The site treated here asks a binder to do two different things at once. Much of it is helix surface lined with small apolar side chains (valine, alanine and proline), which reward close, greasy contact. Set among them are arginines and aspartates, which penalize a binder that buries them without an answering charge or hydrogen bond. Any side chain brought to this surface therefore has to suit its immediate neighbors in size and in polarity.

The target is molecular chaperone Hsp31 and glyoxalase 3 from Streptomycetaceae, and the sequence used may be one domain of it. The binder is a nanobody of 113 residues. The structures described below are computed, and the effects on binding are probably sensible estimates from a structure prediction model, not laboratory measurements.

Target sequence: MPVMPAVNAAKNVLFVLTSHDVLGRTGAPTGFHLGETAVPWHRLRADGHTVDFVSVRGGRPPVVGHDPADPAQRAFMADPDGGGRLSRTLRPEEVEPGAYAGVFFVGGHGTMWDFRGHPVLHAIGRQVYESGGVLAAICHGPAVLVDLTLSDGSHLVDGRELTAFSNASESMRGLADVVPFPLQTALEEAGASFSAARDRSPHVVVSGRLVTGQNPQSSAGLGDRMAELLLAHPERRP

Starting nanobody sequence: QVQLQESGGGLVQAGGSLRLSCAASGNIESLYTMGWYRQAPGKEREFVAAIIYRTITEYADSVKGRFTISRDNAKNTVYLQMNSLKPEDTAVYYCASNGRTYWGQGTQVTVSS

This is the structural model for those sequences.
Amino acid sequence: MPVMPAVNAAKNVLFVLTSHDVLGRTGAPTGFHLGETAVPWHRLRADGHTVDFVSVRGGRPPVVGHDPADPAQRAFMADPDGGGRLSRTLRPEEVEPGAYAGVFFVGGHGTMWDFRGHPVLHAIGRQVYESGGVLAAICHGPAVLVDLTLSDGSHLVDGRELTAFSNASESMRGLADVVPFPLQTALEEAGASFSAARDRSPHVVVSGRLVTGQNPQSSAGLGDRMAELLLAHPERRP
Amino acid sequence: QVQLQESGGGLVQAGGSLRLSCAASGNIESLYTMGWYRQAPGKEREFVAAIIYRTITEYADSVKGRFTISRDNAKNTVYLQMNSLKPEDTAVYYCASNGRTYWGQGTQVTVSS
Repeated sequence: MPVMPAVNAAKNVLFVLTSHDVLGRTGAPTGFHLGETAVPWHRLRADGHTVDFVSVRGGRPPVVGHDPADPAQRAFMADPDGGGRLSRTLRPEEVEPGAYAGVFFVGGHGTMWDFRGHPVLHAIGRQVYESGGVLAAICHGPAVLVDLTLSDGSHLVDGRELTAFSNASESMRGLADVVPFPLQTALEEAGASFSAARDRSPHVVVSGRLVTGQNPQSSAGLGDRMAELLLAHPERRP
Repeated sequence: QVQLQESGGGLVQAGGSLRLSCAASGNIESLYTMGWYRQAPGKEREFVAAIIYRTITEYADSVKGRFTISRDNAKNTVYLQMNSLKPEDTAVYYCASNGRTYWGQGTQVTVSS
């Protein structure tokens, strides 16, 4: 009788949060998006997975997208393994990539300043992805993918379908001249096949083990696709 | 667009029970939270209970131990079982989803003393 594989075996997933708190020359606050964090977190916890948090500077990262009336955000913030861990997030150098079956780059405009070109975030993403893990990113979190190269020097996104916060959505926010670069354009220049839905519509794209979501409305769908991929992939040996 | 339809309200004596239902239709693949709020005359709408995905439930303190929320994923329907009802539970009960993005039209619950 074959031993059943550990179909529902718990896996550890790393959530990566921006530490950047100022929206460029506007001076307005920015940070990581709480809804884009809490919703996929709940989906993964429903399957028994654990989540660790890292932010670019460690400690307490800046947050946006608070909705205290949202039960999902309230439950997340009240959970010692969720919101309770946000005051003491890991620094990137403290992360052991081999401990994770997936890595999720959470959105928020702050990512546009501190995700792109970050050598340790790139190393984390590369190692998790090349070990057979899931790499996910939502909204502006795909900023990390623009310059992310694999061990052979190729761009991870070259020839891959994906989405992110679109040029159209950025223009509708009046922020095209505020962000350091046009995210969609930068991803296309790295070789990605970009698609987008209408502004504020959910849109999730799966390309092998790469999962991307366009906007906060895509959080539930992104969580579902991550959970499905984590279930479908064979477990990695340490 | 998501549409929410409540049912199951009515008149009940104190100490009695009611079961509310909320059926969701439309673009339901985007839903991650379904739950209940209530509004008594002259008061603000207040949170009652929610279920997040399939397993995580949250309750207002005033209803813990008396109300139970559950979900039938095949029918995309959420239920609120209300036991040991008190006159203070009298309100219009609204189904809501995704952090109060979508709302039903409400169902009246009246608890007589």

Residues are numbered sequentially along each chain, not by an antibody scheme. In the starting model, the binder's first loop (CDR1) placed Tyr32 on the target's Val39, Ala72 and Ala220, with a hydrogen bond to Asp70, and Thr33 on Pro71. From CDR2, Ala50 met Pro71, Ile52 met His42 and Ala72, Tyr53 covered Val39, His42 and Arg43, and Glu58 lay on Ala75. In CDR3, Arg100 formed a salt bridge with Asp67 and touched Ala69. Two framework residues helped: Tyr37 bonded to the backbone of Ala69, and Phe47 rested on Pro71 and Arg74.

The first step put valine in place of Ile52, the CDR2 residue in contact with the target's His42 and Ala72. Predicted affinity decreased, and the parent stayed as it was. The model did not place the valine with confidence, so its contacts cannot be described. Valine is one carbon shorter than isoleucine, and probably filled the space beside Ala72 less well.

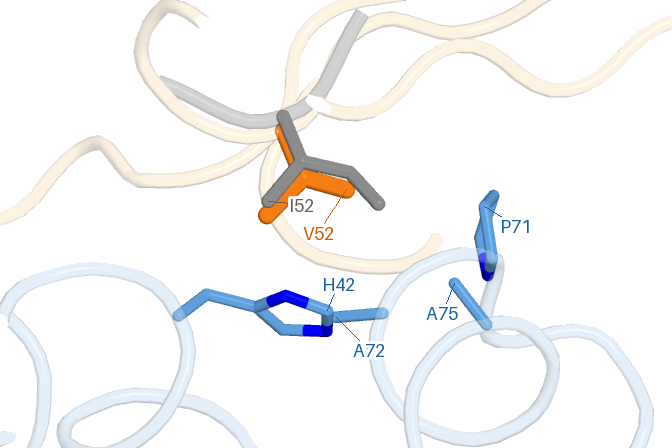
Valine in place of the binder's Ile52, with the old side chain in gray, the new one in orange and the target's His42, Pro71, Ala72 and Ala75 in blue. Dashes in these pictures mark polar contacts in a single prediction; the description keeps to bonds found in a majority of the models.

Step two turned to the neighboring CDR2 residue, with glutamine in place of Tyr53, whose ring covered the target's Val39, His42 and Arg43. The result was a predicted loss, and the tyrosine was kept. Glutamine had no reliable position in the model. Its polar amide was likely a poor exchange for an aromatic ring next to Val39.

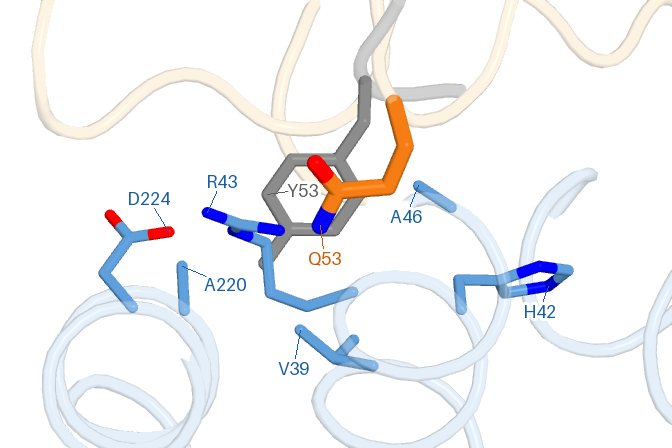
Glutamine in place of the binder's Tyr53, near the target's Val39, His42, Arg43, Ala46, Ala220 and Asp224.

The third step stayed at that position and placed glycine in place of Tyr53, removing the side chain that met Val39, His42 and Arg43. Again predicted affinity decreased, and the parent was unchanged. The local pose was uncertain, but glycine has no side chain with which to cover this part of the target, which is probably reason enough.

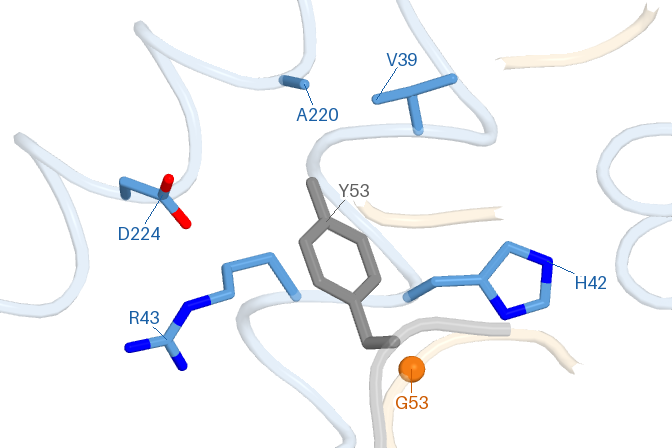
Glycine in place of the binder's Tyr53, near the target's Val39, His42, Arg43, Ala220 and Asp224.

Step four paired two substitutions: glutamine in place of Tyr53 once more, and methionine in place of Arg100, the CDR3 residue held by a salt bridge to the target's Asp67. The pair brought a predicted loss and was not carried forward. Neither new side chain was placed confidently. Methionine cannot pair with Asp67, which may have added to the harm, but glutamine at 53 had already been unfavorable alone, so the share due to position 100 is unknown.

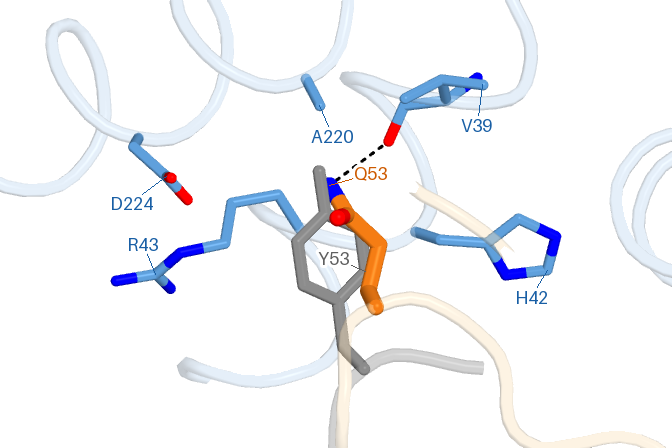
Glutamine in place of the binder's Tyr53, from the pair that also changed Arg100, near the target's Val39, His42, Arg43, Ala220 and Asp224.

In step five, aspartate took the place of Asn27, a CDR1 residue with no steady contact to the target, and isoleucine took the place of Ala50, which sat against the target's Pro71. Predicted affinity decreased, leaving the parent in place. The model was unsure of both new residues. Isoleucine is much larger than alanine and may have crowded Pro71, though the aspartate could also have contributed.

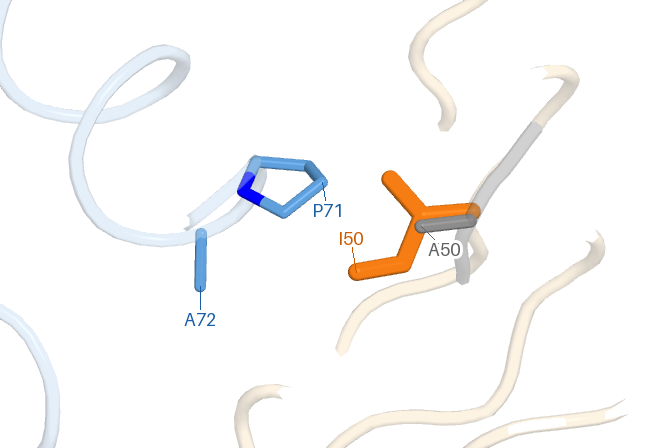
Isoleucine in place of the binder's Ala50, near the target's Pro71 and Ala72.

Step six returned to position 53 with methionine in place of Tyr53, whose contacts were still Val39, His42 and Arg43. This gave a predicted gain, and methionine was carried forward into the new parent. It lay on the target's Val39 and Arg43 and reached Ala220, giving up His42. Nearby, the binder's Ser30 gained Pro202, Tyr32 exchanged Ala220 for Asp70, and Thr33 moved from Pro71 to Ala72. A long, flexible, apolar side chain probably suits Val39 and Ala220, where glutamine was too polar and glycine too small.

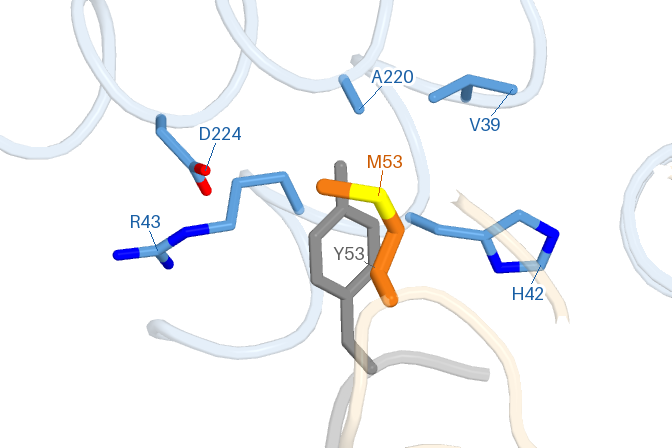
Methionine in place of the binder's Tyr53, near the target's Val39, His42, Arg43, Ala220 and Asp224.

Two substitutions made up step seven: isoleucine in place of Thr33, which now touched the target's Ala72, and glycine in place of Ala50, still against Pro71. The predicted gain was large, and both were carried forward. Ile33 contacted Val39 as well as Ala72, while Gly50 made only marginal contact with Pro71. The whole pose shifted: Ser30 left Pro202 for Ala220 and a hydrogen bond to Asp224, and Tyr32 left Asp70 and met Arg43. Isoleucine's apolar side chain likely fits Val39 and Ala72 better than threonine's, but the glycine's share cannot be separated out.

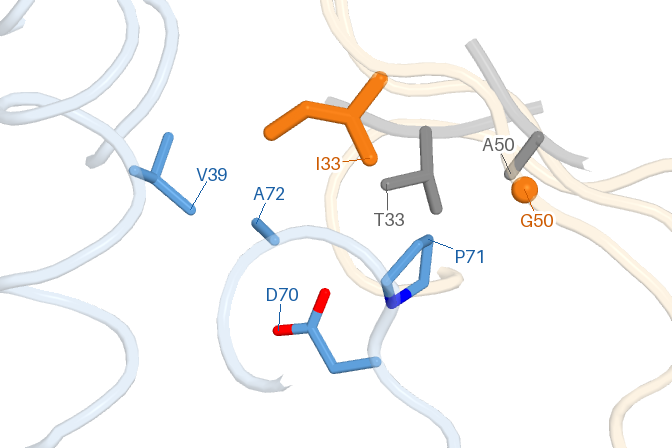
Isoleucine in place of the binder's Thr33 and glycine in place of Ala50, near the target's Val39, Asp70, Pro71 and Ala72.

Step eight placed valine in place of Gly50, which grazed Pro71, and leucine in place of Ile56, a CDR2 residue only lightly in contact with His42 and Ala75. Predicted affinity dropped sharply, and the parent was retained. Neither new side chain had a dependable pose. Valine may simply have been too bulky beside Pro71, although leucine's part remains open.

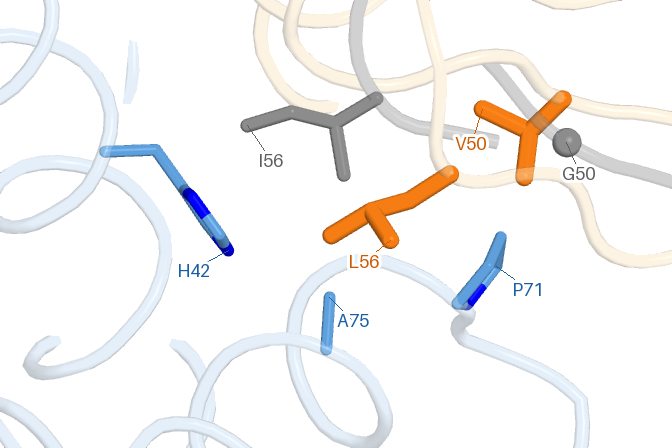
Valine in place of the binder's Gly50 and leucine in place of Ile56, near the target's His42, Pro71 and Ala75.

For step nine, histidine was put in place of Glu29, a CDR1 residue in a salt bridge with the target's Arg225, and glycine in place of Arg54, which had no steady contact. The pair produced a predicted gain and became part of the parent. The contacts do not explain it: His29 came only faintly near Asp224, the salt bridge was gone, Gly54 touched nothing steadily, and Thr101 in CDR3 lost its contact with Gln217. Which of the two helped is unresolved.

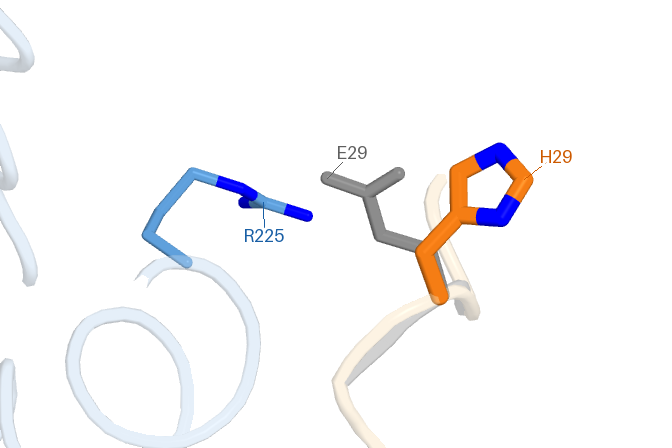
Histidine in place of the binder's Glu29, near the target's Arg225.

Step ten combined lysine in place of Ser30, which was hydrogen-bonded to the target's Asp224, with tyrosine in place of Glu58. That glutamate now lay on Pro71, Arg74 and Ala75 and formed a salt bridge with Arg74. A large predicted loss followed, and neither substitution was kept. The model gave no trustworthy placement for either. Tyrosine has no negative charge to offer Arg74, which is a likely part of the cost; the effect of lysine cannot be isolated.

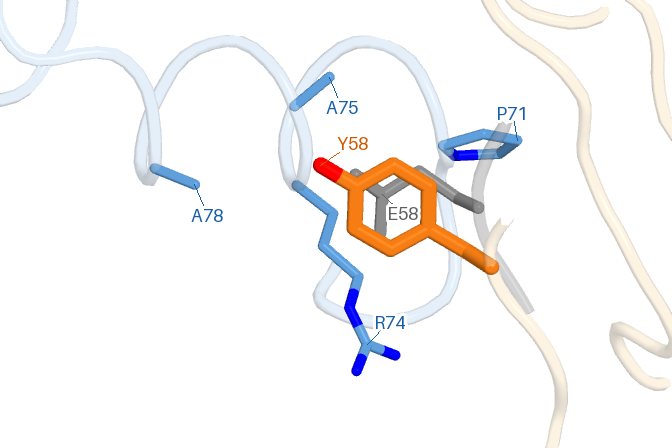
Tyrosine in place of the binder's Glu58, near the target's Pro71, Arg74, Ala75 and Ala78.

Step eleven put valine in place of Tyr102, a CDR3 residue at the fringe of the interface, in slight contact with the target's Pro202. Predicted affinity was essentially unchanged, and the parent kept its tyrosine. Valine made no steady contact, and neighboring Thr101 moved from Pro202 to Gln217. The tyrosine had been contributing little, so its loss probably mattered little.

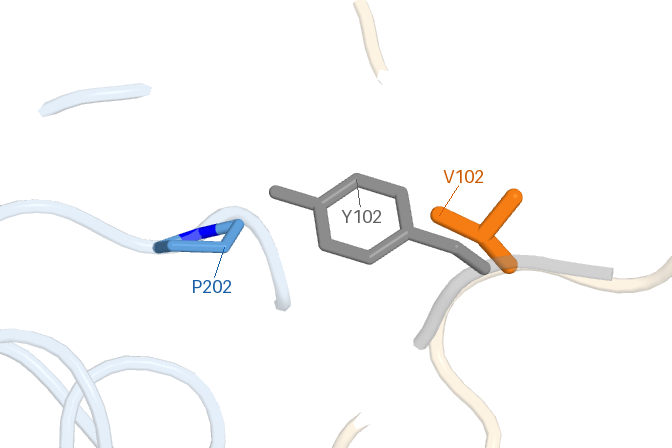
Valine in place of the binder's Tyr102, near the target's Pro202.

In step twelve, phenylalanine replaced Tyr59, a CDR2 residue whose backbone was hydrogen-bonded to the target's Arg74, and lysine replaced Asn98, a CDR3 residue resting on Ala220. Predicted affinity decreased greatly, and the parent stood. Phe59 kept the backbone bond, whereas Lys98 had no steady contact. A long, charged side chain is probably ill suited to a place beside small, apolar Ala220, but the pair was not tested apart.

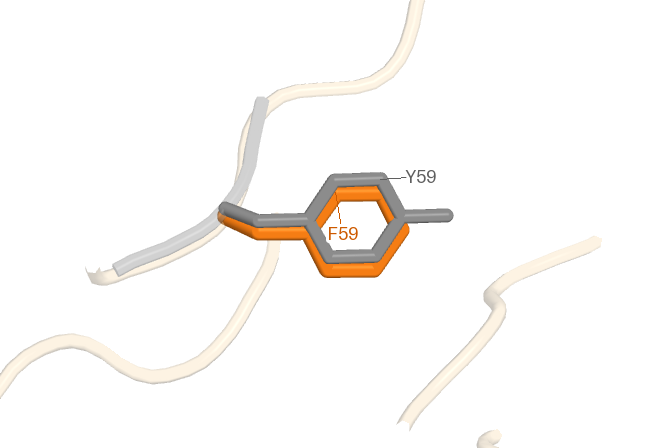
Phenylalanine in place of the binder's Tyr59, with no target residue close enough to be drawn.

Step thirteen introduced arginine in place of Tyr32 and serine in place of Asn98. Tyr32 touched the target's Val39, Arg43, Ala220 and Asp224, and its side chain bonded to the backbone of Ala220; Asn98 also lay on Ala220. There was no clear change in predicted affinity, and neither substitution was carried forward. Arg32 formed a salt bridge with Asp224 but sat near the like charge of Arg43, and Ser98 only skimmed Ala220. His29 gained Gly221 and a hydrogen bond to Asp224, while Ser30 lost its bond to Asp224 and Ile33 its contact with Ala72. The attraction to Asp224 may have been offset by repulsion from Arg43.

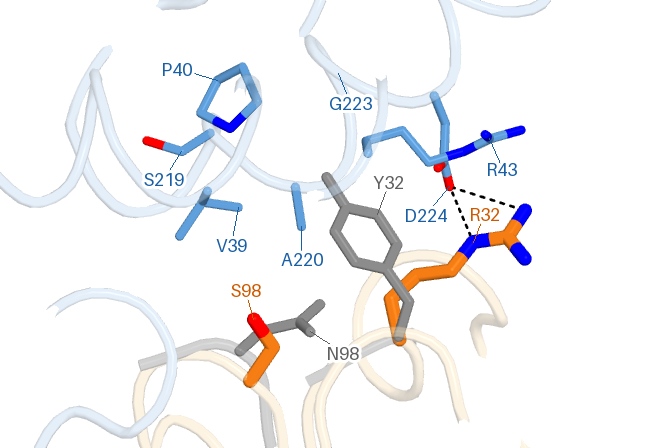
Arginine in place of the binder's Tyr32 and serine in place of Asn98, near the target's Val39, Pro40, Arg43, Ser219, Ala220, Gly223 and Asp224.

Step fourteen placed glycine in place of Ser30, with its hydrogen bond to Asp224, and asparagine in place of Ile56, with its light touch on His42 and Ala75. The outcome was a large predicted loss, so the parent remained. Gly30 still bonded to Asp224 through its backbone, but Asn56 had no steady contact. Tyr32 gained a bond to the backbone of Val39 and lost Asp224, and Met53 lost Arg43. Glycine removed the polar side chain facing Asp224, a possible cause, though asparagine may share the blame.

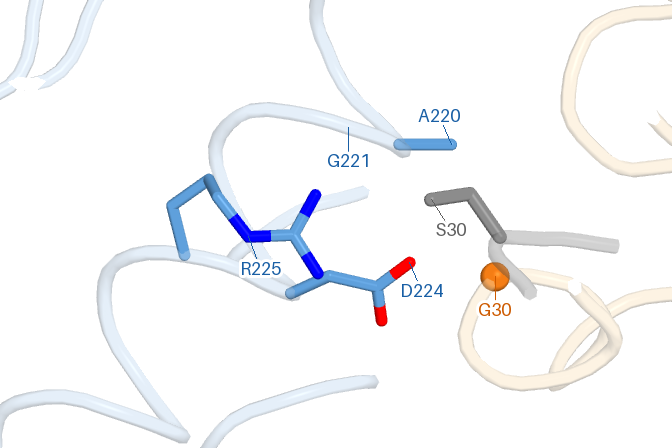
Glycine in place of the binder's Ser30, near the target's Ala220, Gly221, Asp224 and Arg225.

Step fifteen changed two neighbors of the apolar patch, with phenylalanine in place of Ile33, which met the target's Val39 and Ala72, and methionine in place of Gly50, barely in reach of Pro71. Predicted affinity fell by a large margin, and both original residues stayed. No firm pose emerged for either newcomer. Both are bigger than what they replaced, so crowding is the likely problem, at one position or both.

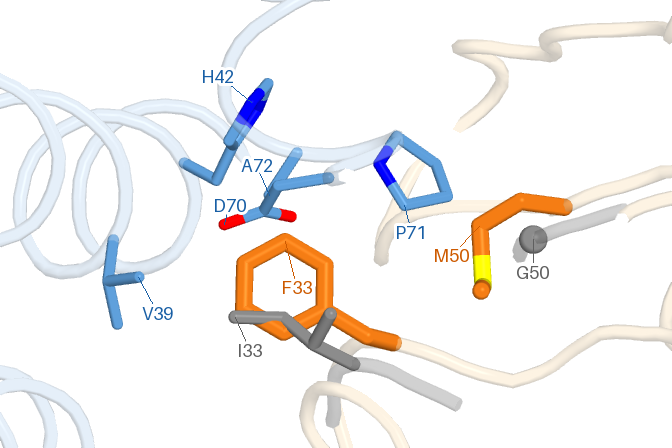
Phenylalanine in place of the binder's Ile33 and methionine in place of Gly50, near the target's Val39, His42, Asp70, Pro71 and Ala72.

Step sixteen set proline in place of Ile28, a CDR1 residue without steady contact, and glycine in place of Met53, which now lay on the target's Arg43 and Ala46. A large predicted loss resulted, and the parent was left intact. Neither new residue made steady contact. Tyr32 turned to His42, giving up Val39 and its bond to the backbone of Ala220, and Ser30 lost its bond to Asp224. The missing side chain at 53 probably hurt, as glycine had there before, but proline could have disturbed the loop too.

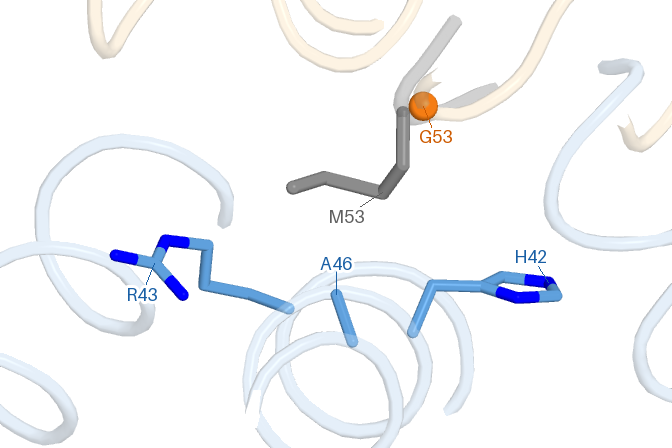
Glycine in place of the binder's Met53, near the target's His42, Arg43 and Ala46.

The best design overall was thus the parent set at step nine. It differs from the start by histidine at 29, isoleucine at 33, glycine at 50, methionine at 53 and glycine at 54, and its predicted gain over the start is large.

Final nanobody sequence: QVQLQESGGGLVQAGGSLRLSCAASGNIHSLYIMGWYRQAPGKEREFVAGIIMGTITEYADSVKGRFTISRDNAKNTVYLQMNSLKPEDTAVYYCASNGRTYWGQGTQVTVSS

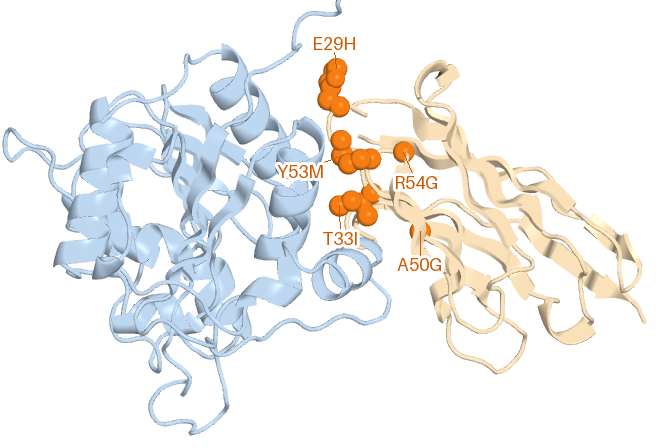
The whole final complex, with the target in pale blue, the binder in pale orange and the side chains that differ from the start as orange spheres.

For this target, the predictions favor a binder whose CDR1 and CDR2 cover the apolar patch with side chains of well-judged size. Position 53 is the clearest case: a long apolar methionine was preferred to tyrosine, glutamine or glycine. Position 52 favors isoleucine over even the slightly smaller valine. Isoleucine also looks best at 33, and a very small residue at 50, where every larger side chain tried came with a loss; those substitutions were all made in pairs, so the lesson is strong but not proven.

Around that patch, the predictions favor matched polarity. Glutamate at 58 answers Arg74, serine at 30 answers Asp224, and arginine at 100 answers Asp67, though none of these was tested alone. At 98, a small polar residue seems safer than lysine. Tyrosine at 32 serves well, with arginine apparently tolerated, and 102 has room for change. What to avoid is bulk near Pro71, lost side chains over Val39 and Arg43, and charges given up without replacement, with one caution: the exchange of Glu29 that broke a salt bridge to Arg225 came with a predicted gain, so not every salt bridge here is worth defending.